# A minibinder for a Mucilaginibacter acetyltransferase

The target is a GCN5-related N-acetyltransferase from Mucilaginibacter, possibly one domain of a larger protein.

Target sequence: MLNLNFIIFPELFTERLVLRELNADDAQQVHLLRSNEEVNQFIDRIPSSGIEDALAHINKIDEYVKNKQSVNWAIALKGNPELIGGICFWNFDEANSTIELGYELLPEYHHKGIMTEAIHAAIQFGFEQIKAETITAFPSANNIKSVGILEKIGFKLDDGLYANTHDGIDDMLTYILKPDMLVSKGK

The starting binder is a small helical protein of 68 residues: MELMSREEFERKARELLEKARKEDPEFADKMEARVQDILAAGLGDEELAKAYRFLETRFARFLWYRNT

This is the structural model for those sequences.
Amino acid sequence: MLNLNFIIFPELFTERLVLRELNADDAQQVHLLRSNEEVNQFIDRIPSSGIEDALAHINKIDEYVKNKQSVNWAIALKGNPELIGGICFWNFDEANSTIELGYELLPEYHHKGIMTEAIHAAIQFGFEQIKAETITAFPSANNIKSVGILEKIGFKLDDGLYANTHDGIDDMLTYILKPDMLVSKGK
Amino acid sequence: MELMSREEFERKARELLEKARKEDPEFADKMEARVQDILAAGLGDEELAKAYRFLETRFARFLWYRNT
Repeated sequence: MLNLNFIIFPELFTERLVLRELNADDAQQVHLLRSNEEVNQFIDRIPSSGIEDALAHINKIDEYVKNKQSVNWAIALKGNPELIGGICFWNFDEANSTIELGYELLPEYHHKGIMTEAIHAAIQFGFEQIKAETITAFPSANNIKSVGILEKIGFKLDDGLYANTHDGIDDMLTYILKPDMLVSKGK
Repeated sequence: MELMSREEFERKARELLEKARKEDPEFADKMEARVQDILAAGLGDEELAKAYRFLETRFARFLWYRNT
């Protein structure tokens, strides 16, 4: 059974990061993130056109969080309040104790292990505090960076489902993680 | 382990398509084409369960991106 009853928003802390609640002061950075062509490359959404779109998004996310339909974090570096990305759980499946992972990061912070660090903290929270039995992720097959991160962490491709058309919907992969599938960190 | 018979898949996929069509007929047409491909593939019960979960997730993502 999923535990989604948090009295205080569950902030997470890592070596370099604070994963915190979004708020209206994030609007500029949310706009930068959601208007960025590289970030949007594998996300089928209308890019943010300005601060107004970003505020509307923040308000919608707040609504989903209050309704226990998502847990959504802004990613920030320690000592700097500026949002640099986002990570969330959503699409909750109570019957199967399953939650879906979503994440994005401003390109200037790529290739520094930041996304991997944030995901490790989020999946630990998902298994230990949310009590999920399964965490899923559905990257585009063409999103090589995302696929690589998921596999390095220990997600396994669930290949029993094939999409074989050319309309773009078919390139979504199903990745699954259970607690016993985590990859040991080497030296 | 989740299992889904062909008959159960057809019923649940039809329900999902009805919901999708109310939201966006064009997206629903794409989903319906996918449902037909799945039915033609001759999948077993475990594979049909995974196929249904994929369809459900695609619809959930469509709504998520549309609404957020």

The site on the target runs from a helical patch around Ile61 and Tyr64, across strand residues Trp90 and Glu100 and nearby Phe138, to a mostly looped stretch from Asp158 to Met172. Every structure and binding effect described here is a computed prediction, not a measurement.

Each design is compared with the reference, the best design so far, which is initially the starting binder. Substituted positions always belong to the binder.

## The binder's C-terminal end and second helix

Phenylalanine in place of Trp64 is predicted to diminish binding. In the reference, this third-helix tryptophan lies against the target's Ile61, Tyr64 and Trp90. With phenylalanine, the complex cannot be modelled reliably. The smaller ring probably covers too little of this hydrophobic patch.

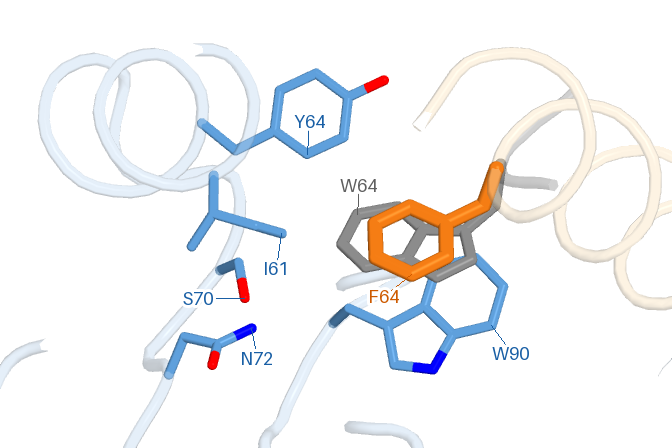
Phenylalanine in place of Trp64 near the target's Ile61, Tyr64 and Trp90, with the old side chain gray, the new one orange and target residues blue. These views use one predicted model apiece and draw its polar contacts as dashes; the text goes by what most predictions agree on, which may be fewer bonds.

The next design has aspartate in place of Arg34 and phenylalanine in place of Arg58, and computed binding goes down. The arginines, on the second and third helices, originally touch the target's Ile169 and Met172 respectively. No dependable arrangement emerges for the variant. Removing positive charge near an acidic target loop may be costly, but the two effects cannot be separated.

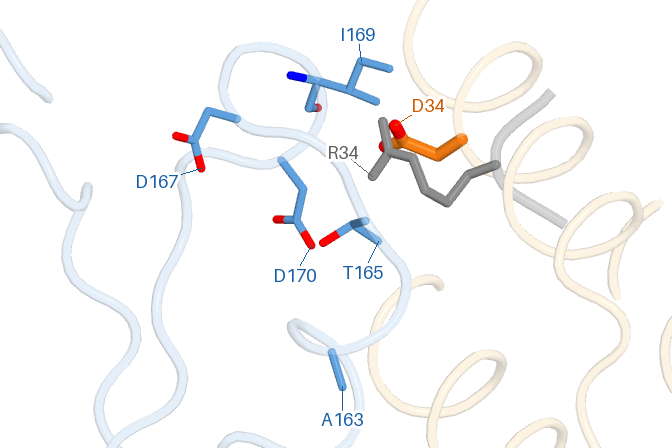
Aspartate in place of Arg34, near the target's Asp167, Ile169 and Asp170.

Glutamine in place of Thr68, the binder's last residue, is predicted to be deleterious. The threonine rests on the target's Ile61 and Tyr64, while its backbone hydrogen-bonds to the target's Arg34 and His57. The variant's placement is uncertain. A long, flexible amide may be a poor substitute for a compact, branched side chain here.

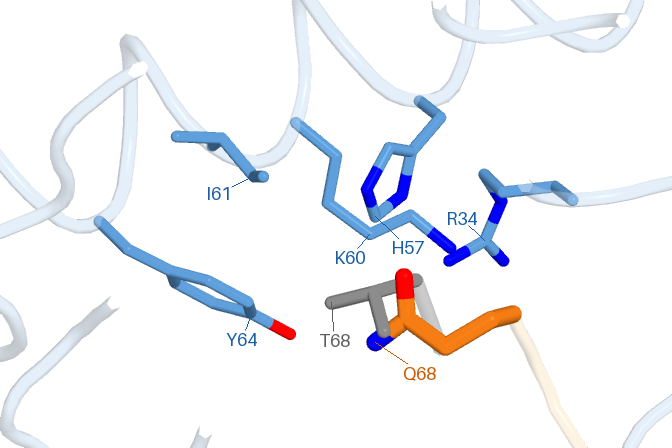
Glutamine in place of Thr68, beside the target's His57, Ile61 and Tyr64.

## Around the target's Ile169 and Met172

With methionine in place of Phe54, in the third helix, computed binding stays about the same. Phenylalanine touches the target's Leu161 and Met172. Methionine keeps only Met172, which the binder's Thr57 now also reaches. The position seems to tolerate another sizeable hydrophobic residue, and the reference keeps phenylalanine.

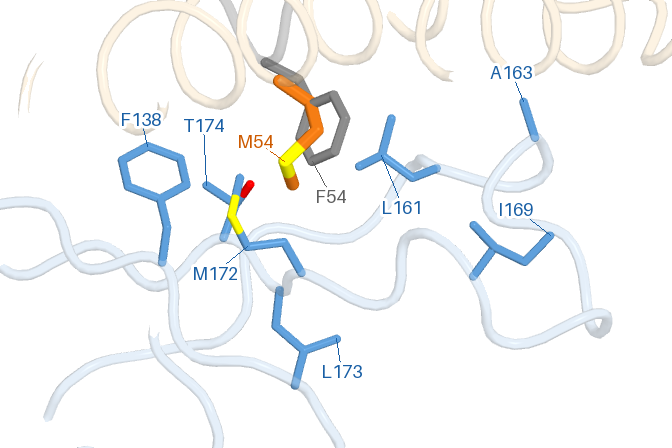
Methionine in place of Phe54, near the target's Leu161 and Met172.

Glycine in place of Arg34 is predicted to be neutral. Packing against the target's Ile169 dwindles to a graze. Elsewhere, the binder's Phe54 gains the target's Tyr162, and its Arg61 loses a salt bridge to Glu100. The arginine at 34 apparently contributes little overall at this stage, and the reference is unchanged.

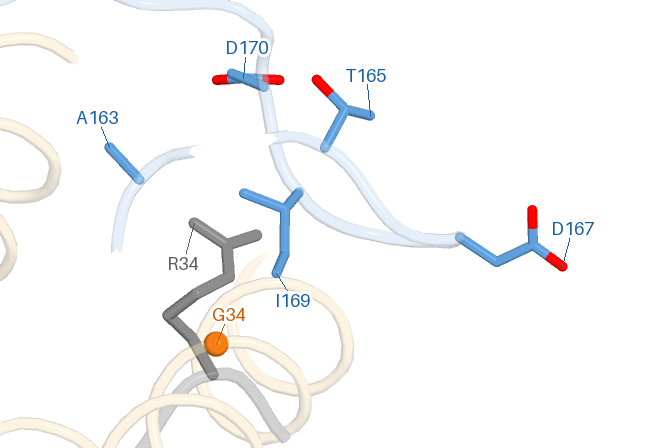
Glycine in place of Arg34, opposite the target's Ile169 and Asp170.

Leucine in place of Arg58 is predicted to boost binding. Where arginine lies against the target's Met172, leucine lies against Asp170, and the binder's Phe54 picks up Tyr162. A shorter nonpolar side chain may let this loop settle more closely onto the helix. This design becomes the reference.

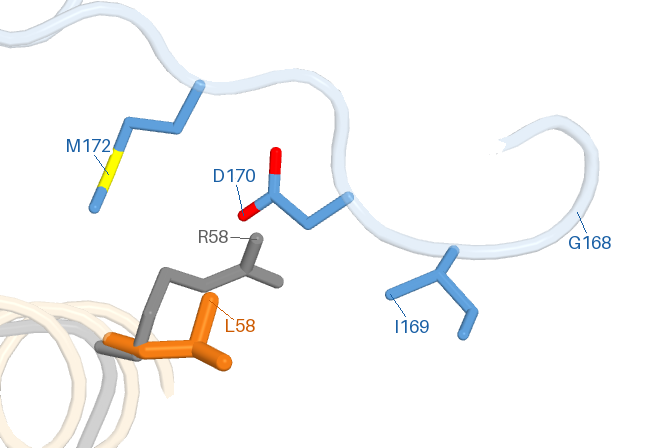
Leucine in place of Arg58, beside the target's Asp170 and Met172.

## The flanks at the target's Asp44 and Tyr162

Computed binding goes up with asparagine in place of Tyr65, near the end of the third helix. Tyrosine leans on the target's Ile43, Asp44 and Arg45. Asparagine gives up Ile43 but hydrogen-bonds to the backbone of Asp44, and the binder's Lys50 gains packing against Asp158. A small amide plausibly suits this largely polar loop better than a bulky ring. Asn65 is carried forward.

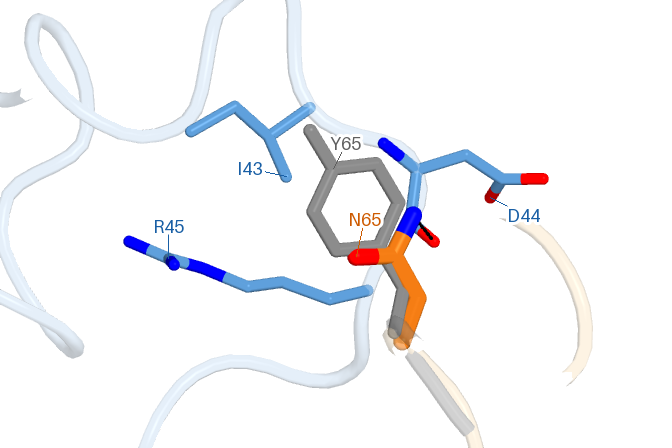
Asparagine in place of Tyr65, along the target's Ile43, Asp44 and Arg45.

Arginine in place of Ala41, in the second helix, is predicted to be beneficial. Alanine has no lasting contact with the target, whereas arginine reaches Tyr162 and hydrogen-bonds to the backbone of Leu161. The extra reach apparently outweighs the loss of the hydrogen bond from the binder's Asn65. Arg41 joins the reference.

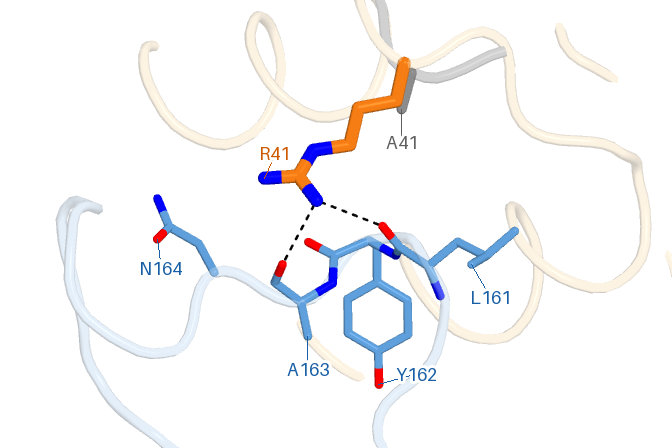
Arginine in place of Ala41, near the target's Leu161 and Tyr162.

## The middle of the site, near the target's Glu100 and Phe138

Tyrosine in place of Arg61, in the third helix, is predicted to diminish binding sharply. Arginine forms a salt bridge with the target's Glu100, hydrogen-bonds to the backbone of Phe138 and touches Met172. The variant has no trustworthy bound structure. Tyrosine may be too large and rigid for this space, and it cannot supply the salt bridge.

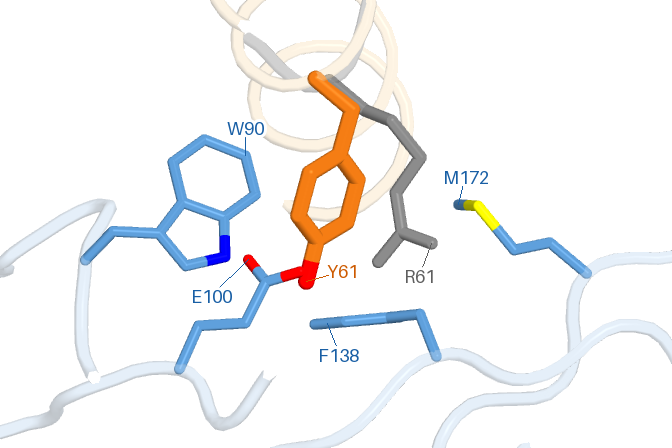
Tyrosine in place of Arg61, with the variant laid onto the earlier design's pose beside the target's Trp90, Glu100 and Phe138.

When arginine in place of Thr57 is combined with tyrosine in place of Leu58, computed binding goes down. Position 57 keeps the target's Phe138 but loses Met172, while position 58 keeps Met172 but loses Asp170. The binder's Arg61 gains Trp90, yet its Leu43 and Lys50 part from Leu161 and Tyr162. The added bulk may shift the helix, though neither substitution can be singled out.

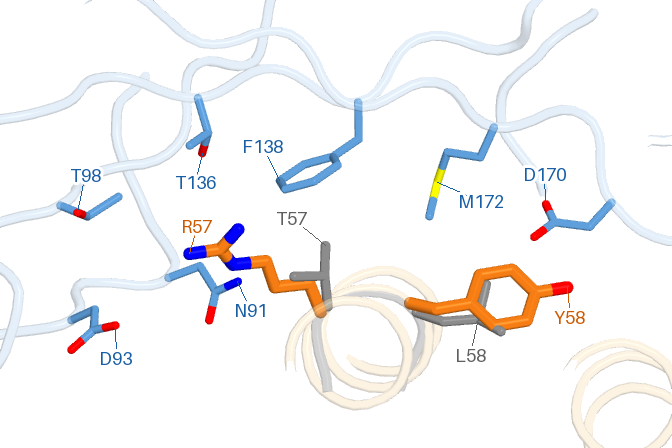
Arginine in place of Thr57 and tyrosine in place of Leu58, near the target's Phe138, Asp170 and Met172.

## Along the target's Leu161 and Tyr162

Leucine in place of Glu47, early in the third helix, is predicted to be deleterious. Glutamate touches the target's Gly160 and Leu161 and hydrogen-bonds to the Leu161 backbone. Leucine, with no polar side-chain atoms, retains only Gly160. The binder's Arg34 and Lys50 also lose interactions with Tyr162, although Asn65 recovers its hydrogen bond. Glutamate probably helps hold this segment in position.

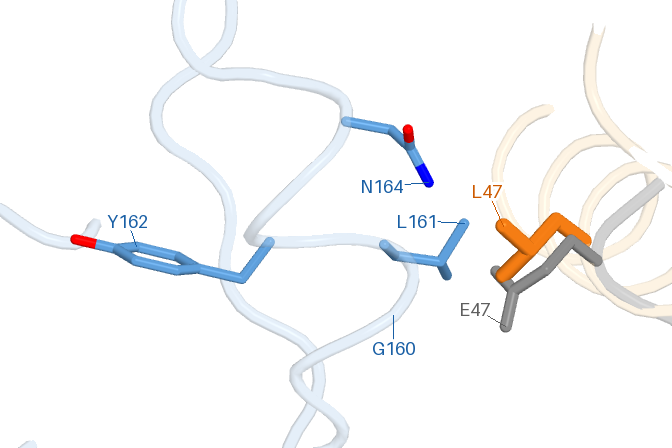
Leucine in place of Glu47, beside the target's Gly160 and Leu161.

Tryptophan in place of Arg41 is predicted to diminish binding. The indole spreads over the target's Leu161, Tyr162 and Asn164, but arginine's hydrogen bond to the Leu161 backbone is gone. Broader contact is not enough, perhaps because the rigid ring fits awkwardly. Arginine stays.

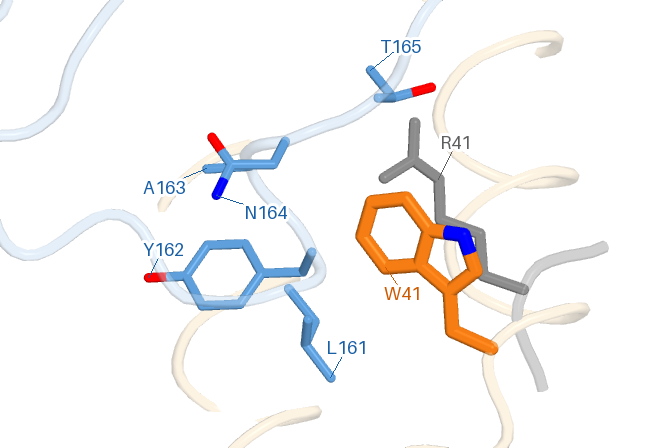
Tryptophan in place of Arg41, near the target's Leu161, Tyr162 and Asn164.

## The target's strands and the stretch from Asp158 to Met172

Together, glycine in place of Arg34 and histidine in place of Arg61 are predicted to boost binding. Position 34 gives up a hydrogen bond to the target's Tyr162 backbone and a salt bridge to Asp170, which now pairs with the binder's Lys30. Histidine replaces the Glu100 salt bridge with a hydrogen bond and nestles against Trp90 and Phe138, as a small polar ring can. The binder's Ile38 gains Tyr162, while Lys50 loses it and Arg41 loses its hydrogen bond.

Glycine alone was predicted to be neutral, but in an earlier reference with different contacts, so the credit remains with the pair. Both are carried forward.

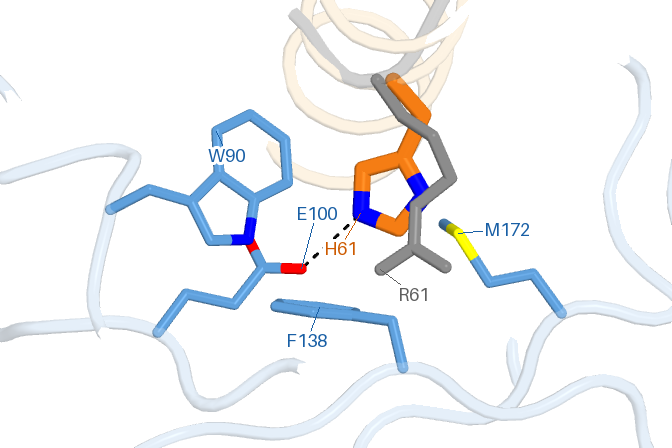
Histidine in place of Arg61, among the target's Trp90, Glu100 and Phe138.

With isoleucine in place of Arg41, computed binding goes up. The arginine by now only rests on the target's Tyr162, and isoleucine merely brushes Leu161, Tyr162 and Thr165. The gains appear nearby: the binder's Asp37 meets Thr165, Ile38 meets Ile169, and Glu47 hydrogen-bonds to the Leu161 backbone. A medium-sized side chain may help its neighbours seat properly. This design is the new reference.

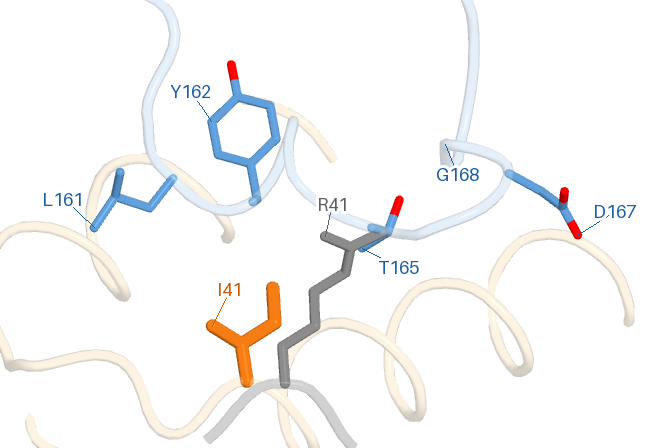
Isoleucine in place of Arg41, near the target's Leu161, Tyr162 and Thr165.

Glycine in place of Ile41 is predicted to be deleterious. Isoleucine's light contacts vanish, the binder's Leu43 and Glu47 lose their interactions with the target's Leu161, and Lys50 loses Tyr162. Even a side chain that scarcely meets the target may support those around it, and glycine may also loosen the helix.

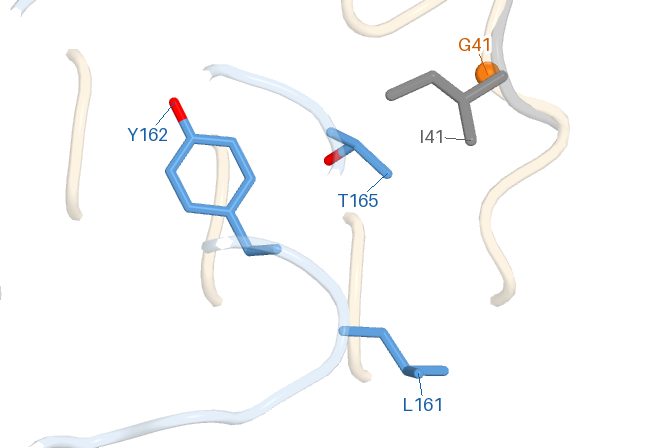
Glycine in place of Ile41, opposite the target's Leu161, Tyr162 and Thr165.

## The outer edges of the interface

Computed binding goes down steeply with serine in place of Thr68. The backbone hydrogen bond to the target's Arg34 survives, but the one to His57 disappears, along with packing on Ile61 and Tyr64. Far away, the binder's Lys30 gains contact with Ile169 as Ile38 loses it. Serine lacks only threonine's methyl group, so this result and the glutamine design both suggest a need for that branched shape.

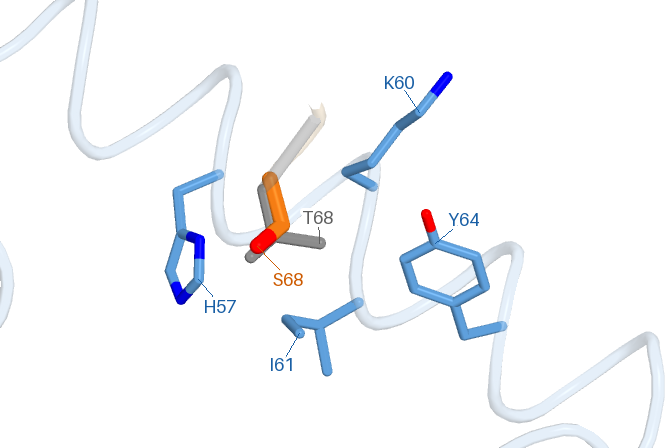
Serine in place of Thr68, beside the target's His57, Ile61 and Tyr64.

Tyrosine in place of Gly34, together with aspartate in place of Glu47, is predicted to diminish binding greatly. Glycine only grazes the target's Ile169, whereas tyrosine presses on Ile169 and Tyr162 and hydrogen-bonds to the Tyr162 backbone. The shorter aspartate loses glutamate's hold on Leu161. Despite some new contacts elsewhere, the binder's Lys30 and Leu58 let go of Asp170, and Ile38 of Ile169. Crowding at 34, lost reach at 47, or both could be responsible.

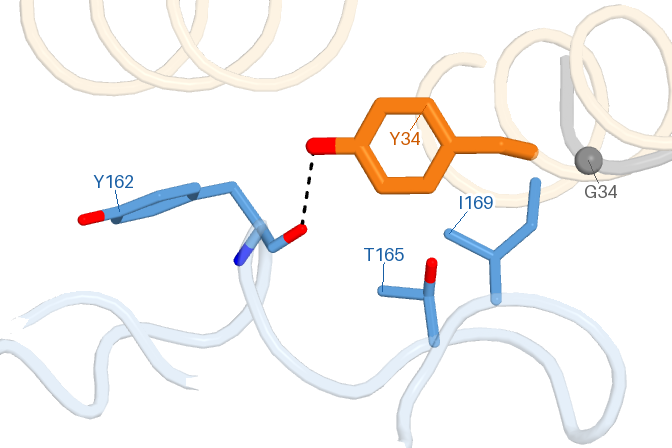
Tyrosine in place of Gly34, near the target's Tyr162 and Ile169.

Arginine in place of Lys50, in the third helix, is predicted to be strongly deleterious. Both residues form a salt bridge with the target's Asp158, but arginine does not pack against Tyr162, and the binder's Glu47 loses its hydrogen bond to Leu161. The broader guanidinium group may disturb the local fit, although these losses only partly explain so large an effect.

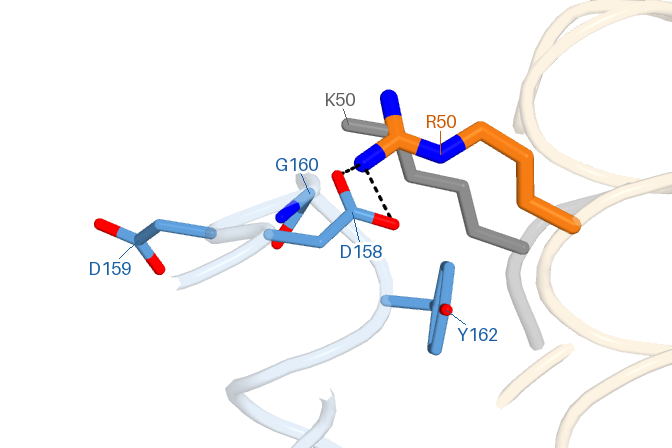
Arginine in place of Lys50, near the target's Asp158 and Tyr162.

## What this target wants from a binder

The best design overall carries Gly34, Ile41, Leu58, His61 and Asn65. Its modelled interface is confident, and its predicted binding is far better than that of the starting binder.

Final sequence: MELMSREEFERKARELLEKARKEDPEFADKMEAGVQDILAIGLGDEELAKAYRFLETLFAHFLWNRNT

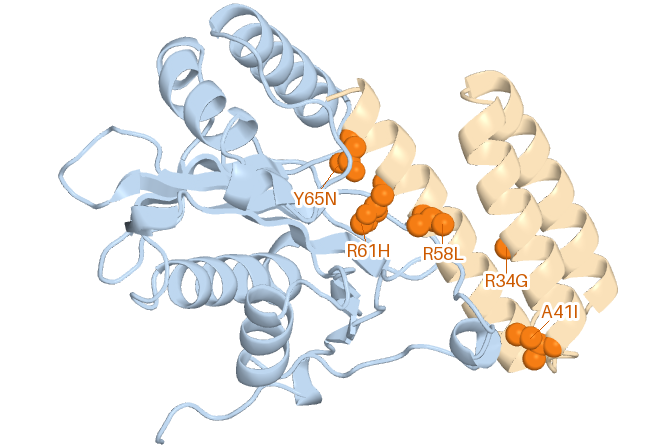
The whole final complex, with the target pale blue, the binder pale orange and the side chains that differ from the start as orange spheres.

The third helix and C-terminus carry most of the interface. The predictions favor a large aromatic residue, Trp64, and a compact branched one, Thr68, against the target's hydrophobic patch around Ile61 and Tyr64. Beside them, they favor a small amide at binder position 65, facing the target's Asp44 and Arg45. In the middle, histidine at 61, accompanied by glycine at 34, offers the target's Glu100 a hydrogen bond and its Trp90 a ring to pack against.

Along the stretch from the target's Asp158 to Met172, the predictions favor hydrophobic side chains at binder positions 41, 54 and 58: isoleucine, phenylalanine or methionine, and leucine, respectively. They also favor the binder's Glu47 for reaching the target's Leu161 backbone, and its Lys50 for pairing with Asp158 while lying against Tyr162.

They argue against tryptophan or glycine at 41, tyrosine at 61, leucine at 47 and glutamine at 68. Aromatic residues at 34 and 58 are also suspect, though they appear only in paired substitutions. Finally, similar chemistry is no guarantee of a similar fit: phenylalanine for Trp64, serine for Thr68 and arginine for Lys50 all lower predicted binding.